A binder for this thioesterase-like protein from Alphaproteobacteria faces a mixed chemical problem. The site spans helices and strands where aromatic and aliphatic side chains lie among acids and arginines, so covering its greasy patches also means accommodating the charges beside them. The starting design is a 63-residue minibinder with two helices joined by a loop.

Target sequence: MTHAAPLGLWQETIRSEWTDYNRHMNVAYYTLVFDHAVDEFFSYVGLGRNYRETTTGSTFAVEHHITYNKEVVEGDEVRCETRLVGYDDKRIHHYHEMFHVGEGYLAATCEFLSLHVDLSTRRVSPFPTEKLDTLSDLLTAHSVLPEIENLGRIIKTPAPK

Starting binder: QFEFESFEEAERAFLFYQQLEMEFARELLEGDGDDGDDDEEFLEFFEFIDDLRDHLYAFFRNR

Predicted complex (target, then binder):
Amino acid sequence: MTHAAPLGLWQETIRSEWTDYNRHMNVAYYTLVFDHAVDEFFSYVGLGRNYRETTTGSTFAVEHHITYNKEVVEGDEVRCETRLVGYDDKRIHHYHEMFHVGEGYLAATCEFLSLHVDLSTRRVSPFPTEKLDTLSDLLTAHSVLPEIENLGRIIKTPAPK
Amino acid sequence: QFEFESFEEAERAFLFYQQLEMEFARELLEGDGDDGDDDEEFLEFFEFIDDLRDHLYAFFRNR
Repeated sequence: MTHAAPLGLWQETIRSEWTDYNRHMNVAYYTLVFDHAVDEFFSYVGLGRNYRETTTGSTFAVEHHITYNKEVVEGDEVRCETRLVGYDDKRIHHYHEMFHVGEGYLAATCEFLSLHVDLSTRRVSPFPTEKLDTLSDLLTAHSVLPEIENLGRIIKTPAPK
Repeated sequence: QFEFESFEEAERAFLFYQQLEMEFARELLEGDGDDGDDDEEFLEFFEFIDDLRDHLYAFFRNR
């Protein structure tokens, strides 16, 4: 299967209920939009709800890091781009960018580390071989993408002058 | 089962459950599964998280 590089799996319109007094989207809803993109990503690689309902496997987020680059307001349309950064036998490192559709700017980024668990044993477990094959193909397809400049960066403490 | 009276309440619940999921996953990653006698508690927790996530998504999508 040919994979887009990056994937474009989620798009939605910002609702008024998601905005504050200044009509800017609250940070919680940036996270919600990314969570939807993550759900679509896991569905895309065959590790989403259908996988959990038909097997004993599931995935959980271990950590994520979000940057907020520019505001979006009620009525704006945003789209998410998703790329696979890396994986091993039990973990997936994936990265998402939220773009304002009308103006094209990068609104936010989100980096995730997710863990595969076998619910029947209650333990971290290897992905099934066919899923590792899917991840291998996807990683190869995404290897052509430019390096992510802020990947793995921590907050840098400012110092007074 | 889950009822939210405001978007603010649902926002707090959503952020809480993201944090809870991450703490749970980290404990699984760091532990060797030596608490294997708690099968029912583990599954109940997972089902609780999944159910809450579904209710939160329905709340946010319907508004």

Every structure and outcome here is computed, and nothing is measured in a laboratory. Each mutant is built on the best design so far and compared with it, and its swaps are kept only where stated.

Think of leucine 28 to valine with phenylalanine 46 to histidine as a predicted downgrade to binding. In the starting binder, Leu28 of the first helix rests against target Val117, while Phe46 of the second covers target Phe60 and Leu119. The mutant cannot be placed reliably, so its contacts are unknown. A polar imidazole may suit that greasy patch poorly, but this pairing does not separate the swaps.

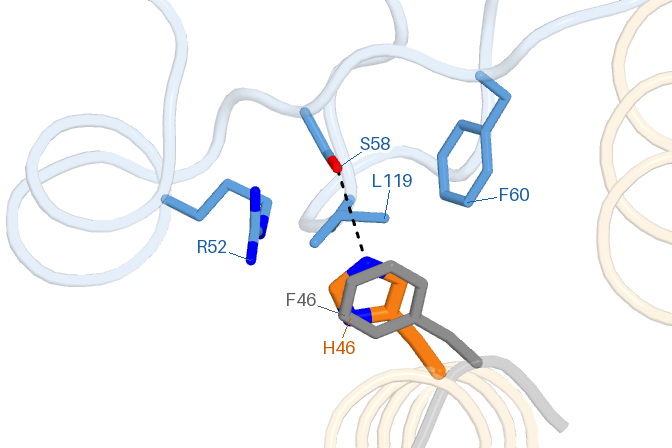
Phenylalanine 46 to histidine near target Arg52, Phe60 and Leu119, with the old side chain gray, the new one orange and target residues blue. Throughout, dashed lines are the polar contacts of just the one model drawn; the text counts only contacts that most of the models share.

If leucine 29 to phenylalanine is applied to the binder, binding is expected to go down. Leu29, in the first helix, lies against Leu115 on a target strand, and the mutant has no dependable bound position. Both side chains are hydrophobic, so the ring's bulk or rigidity is the likelier problem.

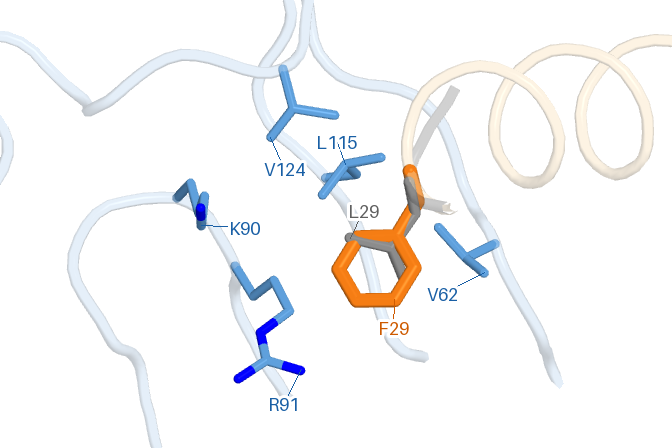
Leucine 29 to phenylalanine, with target Val62, Arg91 and Leu115.

With glutamate 44 to alanine, predicted binding stays put. Neither side chain keeps hold of the target from this position in the second helix, which suggests that the charge is dispensable.

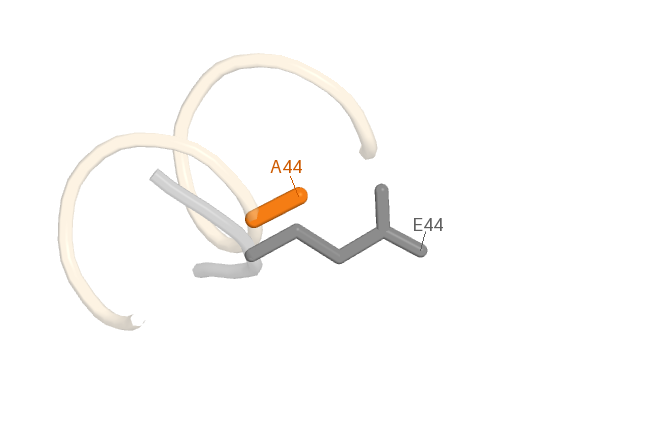
Glutamate 44 to alanine, with no target residue close enough to draw.

The leucine 29 to glutamate mutant is predicted to retain about the same affinity. Glutamate preserves the contact with target Leu115 and adds a salt bridge to target Arg91. Its flexible stem can apparently stand in for leucine, while the cost of stripping water from the carboxylate may cancel the bridge's benefit.

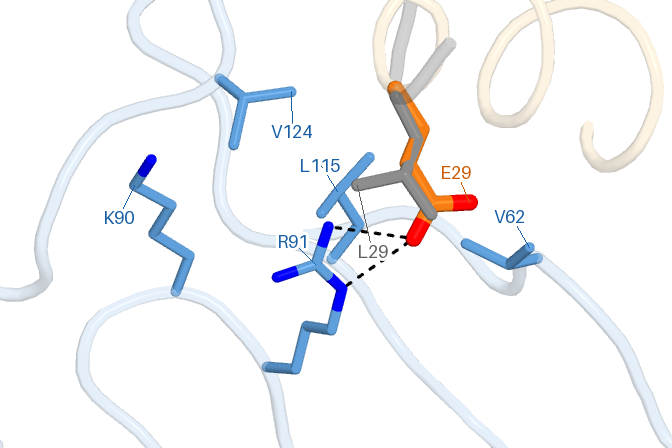
Leucine 29 to glutamate, with target Arg91, Leu115 and Val124.

Glutamine 18 to glutamate with arginine 26 to phenylalanine amounts to a large downgrade in predicted binding. Both sit in the first helix, where Gln18 grazes target Thr31 and His64, and Arg26 grazes target Val62. No trustworthy complex emerges, and such light contacts do not explain the loss. A new acid near target Asp35 is one possible cause.

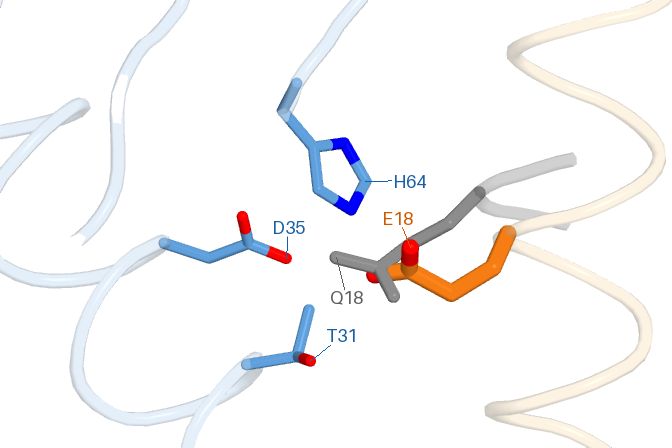
Glutamine 18 to glutamate, with target Thr31, Asp35 and His64.

If phenylalanine 7 to lysine and phenylalanine 24 to tryptophan are applied together, modelled binding falls. Along the first helix, Phe7 leans on target Glu17 and Trp18, and Phe24 meets target Phe60. The mutant's placement is uncertain. Either removing the first ring or enlarging the second could disturb these aromatic pairings.

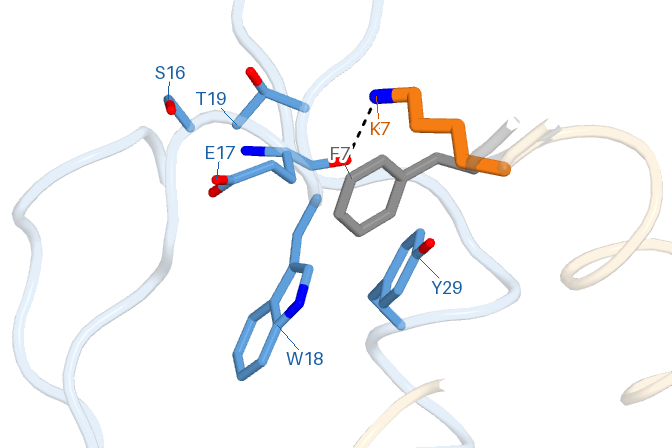
Phenylalanine 7 to lysine, with target Glu17, Trp18 and Tyr29.

With arginine 63 to histidine, predicted binding goes up. This C-terminal binder residue hydrogen-bonds through backbone to target Arg15 both before and after, so the contacts do not explain the gain. Removing a positive charge near that arginine may help. His63 is carried forward.

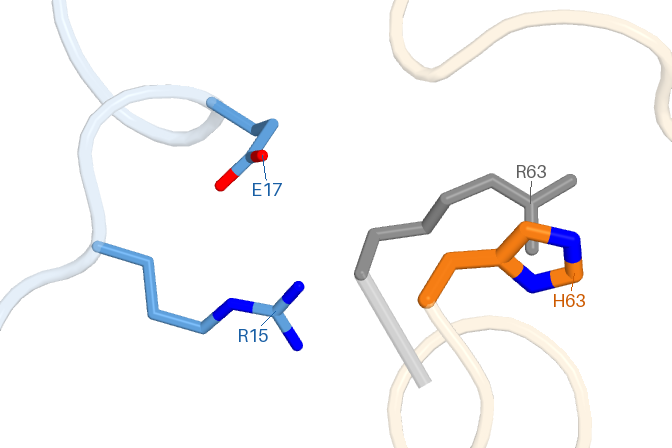
Arginine 63 to histidine, with target Arg15 and Glu17.

The mutant combining alanine 25 to asparagine and leucine 28 to serine is predicted to lose much of its affinity. These first-helix residues originally meet target Val62 and Val117, respectively, and the mutant finds no convincing fit. Polar groups facing valines would give up water without gaining hydrogen-bond partners, although neither swap can be singled out.

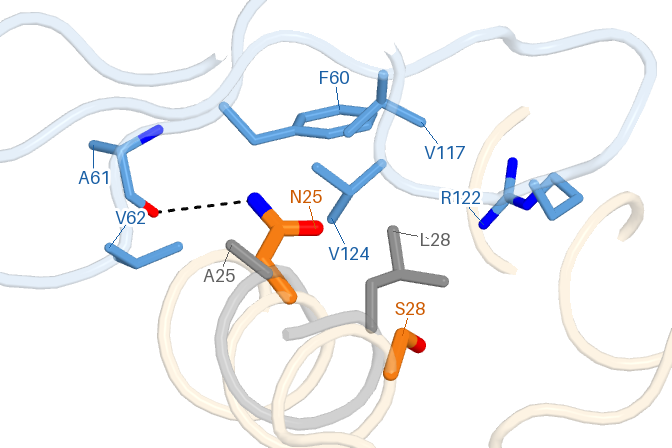
Alanine 25 to asparagine and leucine 28 to serine, with target Phe60, Val62 and Val117.

Think of glycine 33 to glutamate as neutral for predicted binding. Gly33, in the connecting loop, has no persistent partner at this stage, and glutamate only brushes target Arg123. Opposite charges meeting so loosely probably contribute little.

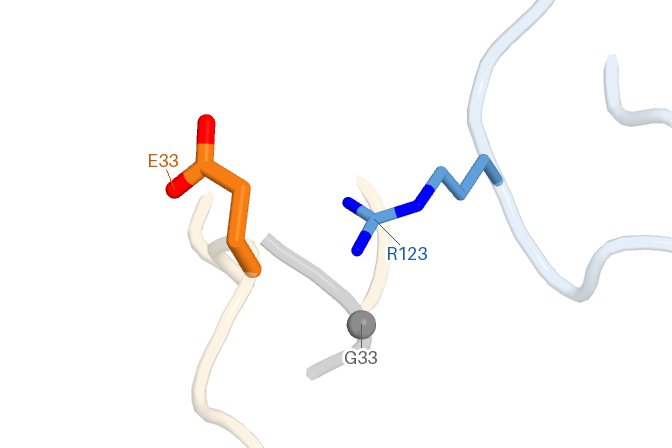
Glycine 33 to glutamate beside target Arg123, with the old binder laid onto the new pose.

If phenylalanine 7 to histidine and methionine 22 to glutamine are introduced, binding is expected to stay flat. His7 loses target Trp18 but keeps Glu17 and the backbone hydrogen bond to Tyr29, and makes a further hydrogen bond to that tyrosine. Gln22, in the middle of the first helix, lies along target Ala61, Val62 and Glu63 as methionine does, but hydrogen-bonds to His64 where methionine simply rests on it. Polar bonds plausibly compensate for lost nonpolar contact.

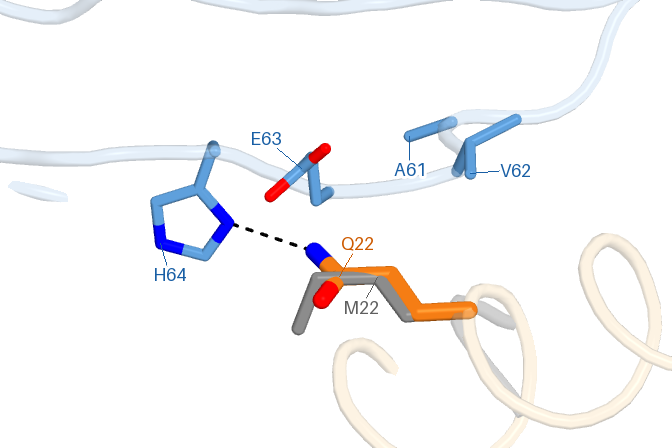
Methionine 22 to glutamine, with target Ala61, Val62, Glu63 and His64.

With phenylalanine 14 to tyrosine and phenylalanine 42 to aspartate, computed binding goes down. Phe14 in the first helix sits against target Thr31, Leu32 and Asp35, and Phe42 in the second against target Leu119 and Arg122. The resulting complex is too uncertain to read. The added hydroxyl may crowd its site, or the short acid may leave Leu119 uncovered.

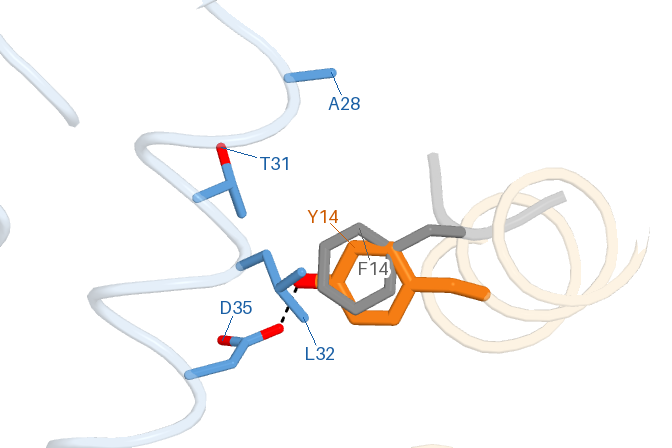
Phenylalanine 14 to tyrosine, with target Thr31, Leu32 and Asp35.

The mutant pairing leucine 29 to glutamate with arginine 53 to lysine is predicted to match the best design so far. Glu29 again reaches target Arg91 and Leu115. In the second helix, Lys53 preserves arginine's salt bridges to target Asp35 and Asp39 without its close approach to the like-charged target Arg49. Binder Glu11 meanwhile loses its hydrogen bond to target Asn26. Either base appears able to serve these acids.

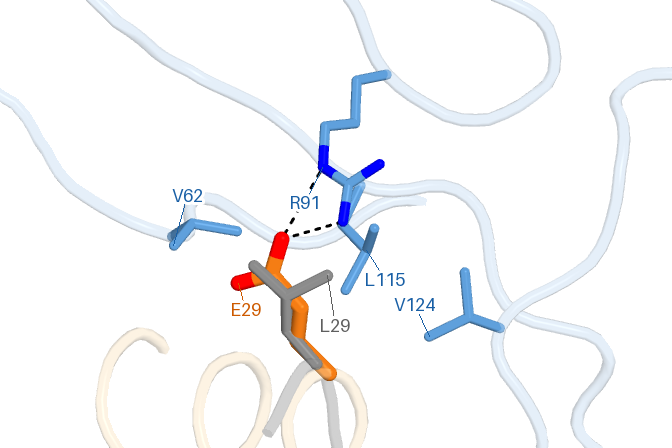
Leucine 29 to glutamate, with target Val62, Arg91 and Leu115.

Think of aspartate 54 to leucine as a downgrade to predicted binding. Asp54, in the second helix, forms a salt bridge with target Arg49, which leucine merely skims. Binder Arg53 no longer sits close to that arginine, but any relief from repulsion seems too small to replace the ion pair.

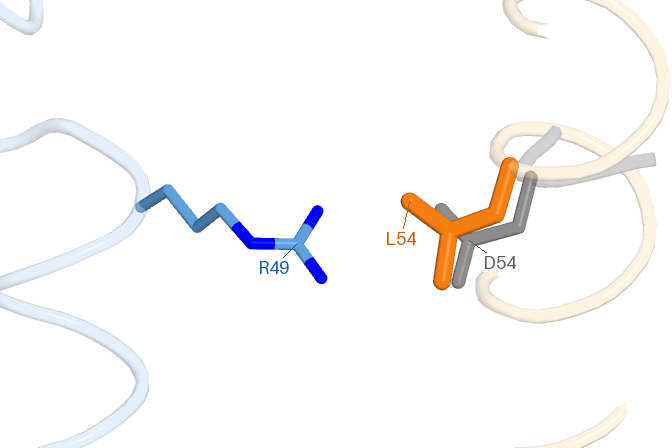
Aspartate 54 to leucine, with target Arg49.

If leucine 28 to threonine and aspartate 50 to serine are applied, predicted binding drops. Thr28 keeps target Val117 and also reaches Arg123, whereas Ser50, in the second helix, gives up aspartate's salt bridge to target Arg52. Binder Met22 also loses target Ala61, and binder Arg53 is no longer near target Arg49. The missing bridge is a plausible cause, though threonine's polarity may contribute.

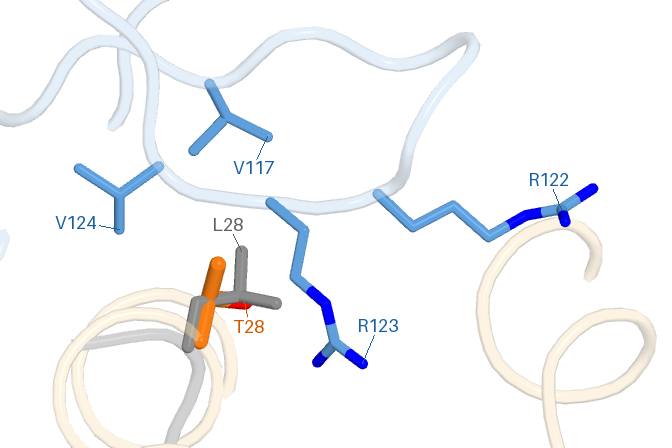
Leucine 28 to threonine, with target Val117, Arg122 and Arg123.

With leucine 43 to aspartate and tyrosine 57 to threonine, both in the second helix, predicted binding rises sharply. Leu43 has no lasting partner, but Asp43 forms a salt bridge with target Arg122. Thr57 abandons tyrosine's contacts with target Leu32, Asp35 and His36, including the hydrogen bond to Asp35. Binder Gln18 loses a hydrogen bond to target Thr31, and binder Arg53 is clear of target Arg49. The new bridge, the removal of a bulky ring, or both may account for the gain. Both swaps are carried forward.

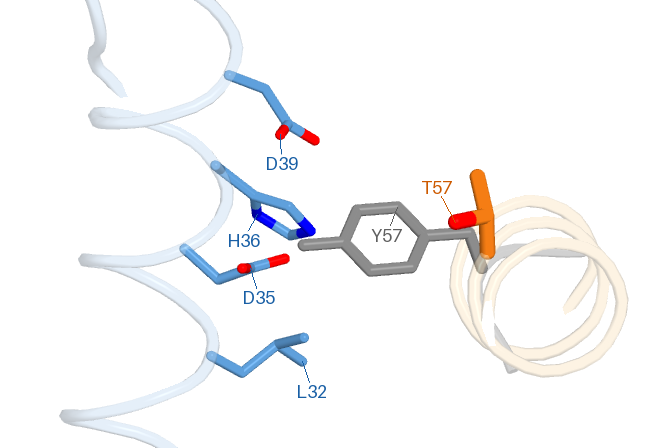
Tyrosine 57 to threonine, with target Leu32, Asp35, His36 and Asp39.

The mutant with arginine 53 to glutamine and phenylalanine 60 to glutamate is expected to suffer a large loss of affinity. Gln53 trades the salt bridges to target Asp35 and Asp39 for a hydrogen bond to target Arg52. Binder Glu60, late in the second helix, keeps target Leu32 and hydrogen-bonds to His36, but loses the ring's contact with Tyr29. Binder Phe7 and Asp39 pick up contacts with target Arg15 and Arg122, respectively, which do not make up the difference. Removing a base and adding an acid near an acidic target helix is probably unfavorable.

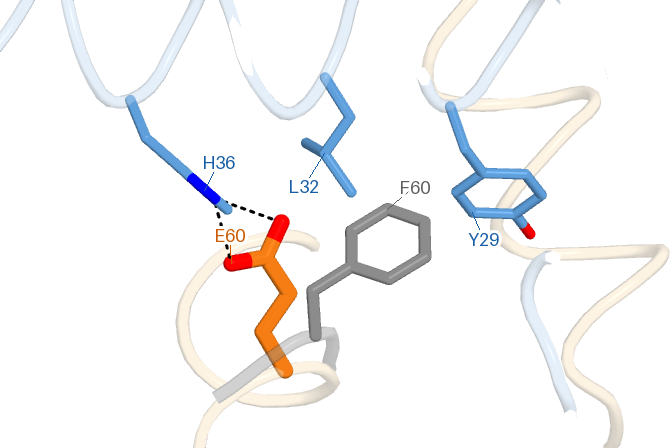
Phenylalanine 60 to glutamate, with target Tyr29, Leu32 and His36.

Think of glutamate 11 to isoleucine with glutamine 18 to valine as an upgrade to predicted binding. In the first helix, Ile11 forgoes glutamate's hydrogen bond to target Asn26, keeps Ala28 and Tyr29, and extends to Leu32. Val18 still grazes target His64 but no longer Thr31. A hydrocarbon plausibly suits the nonpolar surroundings of binder position 11 better than an acid, though valine may share the credit. Both swaps are kept.

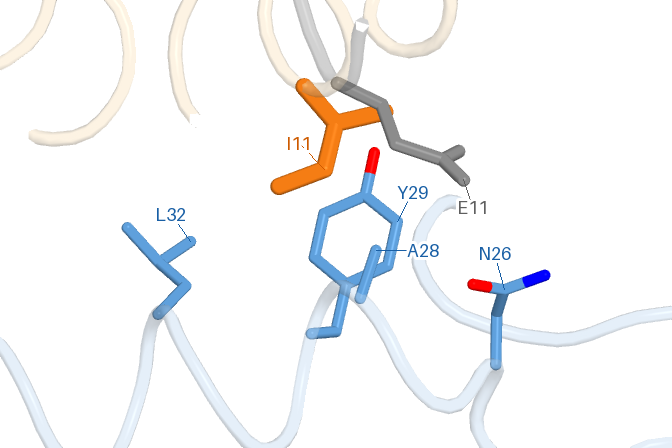
Glutamate 11 to isoleucine, with target Asn26, Ala28, Tyr29 and Leu32.

If leucine 28 to valine is applied alone, modelled binding stays level. Val28 holds target Val117 and adds Arg123, while binder Leu29 gains target Val62. A smaller hydrophobe thus seems sufficient. This points to His46 as the trouble in the earlier pairing, although the surrounding binder has since changed.

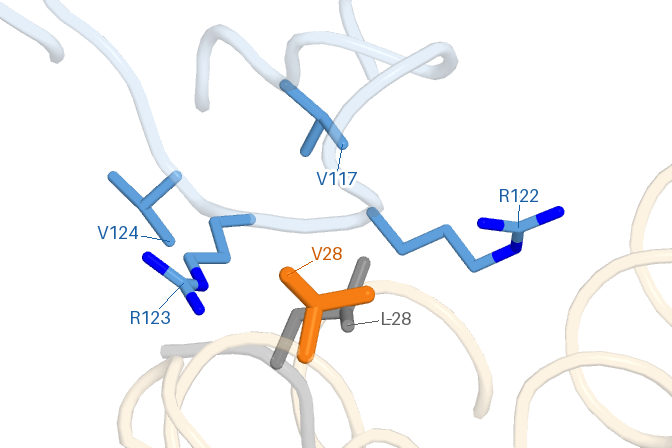
Leucine 28 to valine, with target Val117, Arg123 and Val124.

With phenylalanine 7 to glutamine and glutamate 21 to lysine, predicted binding declines. Gln7 retains its links to target Glu17 and Tyr29 but replaces ring contact at Trp18 with a hydrogen bond. Lys21, in the first helix, still touches target Phe60 yet loses Ala61, including glutamate's hydrogen bond to its backbone, perhaps because lysine cannot accept one. Elsewhere, binder Leu15 gains target Thr31, but binder Asp50 and Arg53 lose their bridges to target Arg52 and Asp35, respectively, and Arg53 approaches the like-charged Arg52. Either swap could drive this rearrangement.

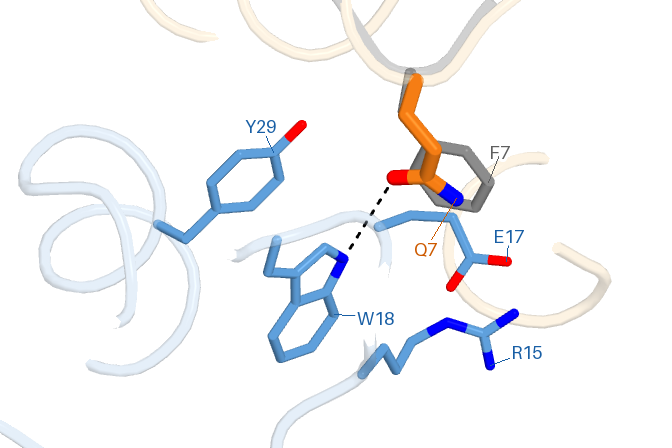
Phenylalanine 7 to glutamine, with target Glu17, Trp18 and Tyr29.

The best design overall carries Ile11, Val18, Asp43, Thr57 and His63. Its interface is modelled with confidence, and its predicted binding is far better than that of the starting design.

Final binder: QFEFESFEEAIRAFLFYVQLEMEFARELLEGDGDDGDDDEEFDEFFEFIDDLRDHLTAFFRNH

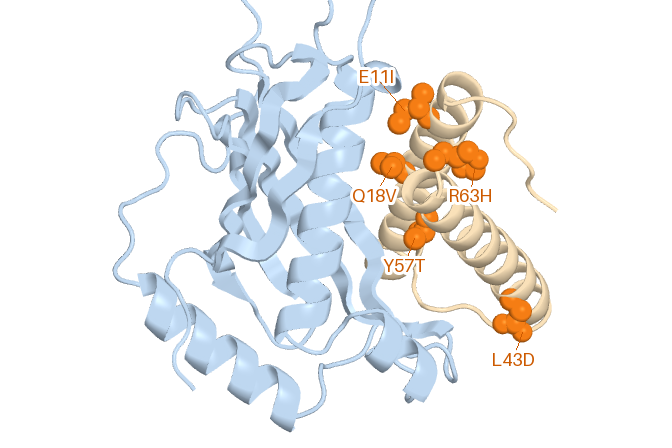
The whole final complex, with the target pale blue, the binder pale orange and side chains that differ from the start as orange spheres.

For this target, the predictions favor a largely nonpolar binder face supported by matched charges. Binder Phe7, Ile11, Phe14, Leu15 and Phe60 cover the target's helical region around Trp18, Ala28, Tyr29 and Leu32. Binder Met22, Phe24, Ala25, Leu28, Leu29, Phe42 and Phe46 cover the strands and adjoining loop around target Phe60, Val62, Leu115, Val117 and Leu119, with binder Glu21 bonding to the backbone of target Ala61. The favored charges are acids at binder positions 39 and 43 for target Arg122, at 50 for Arg52 and at 54 for Arg49, plus a base at binder position 53 for target Asp35 and Asp39.

The predictions tolerate binder Val28, Glu29, Glu33 and Ala44, and His7 together with Gln22. They disfavor phenylalanine at binder position 29 and leucine in place of the acid at 54. On the less certain evidence of paired swaps, they also argue against polar residues at binder positions 25, 28, 42 and 46, and against removing or reversing the charges at 21, 50 and 53.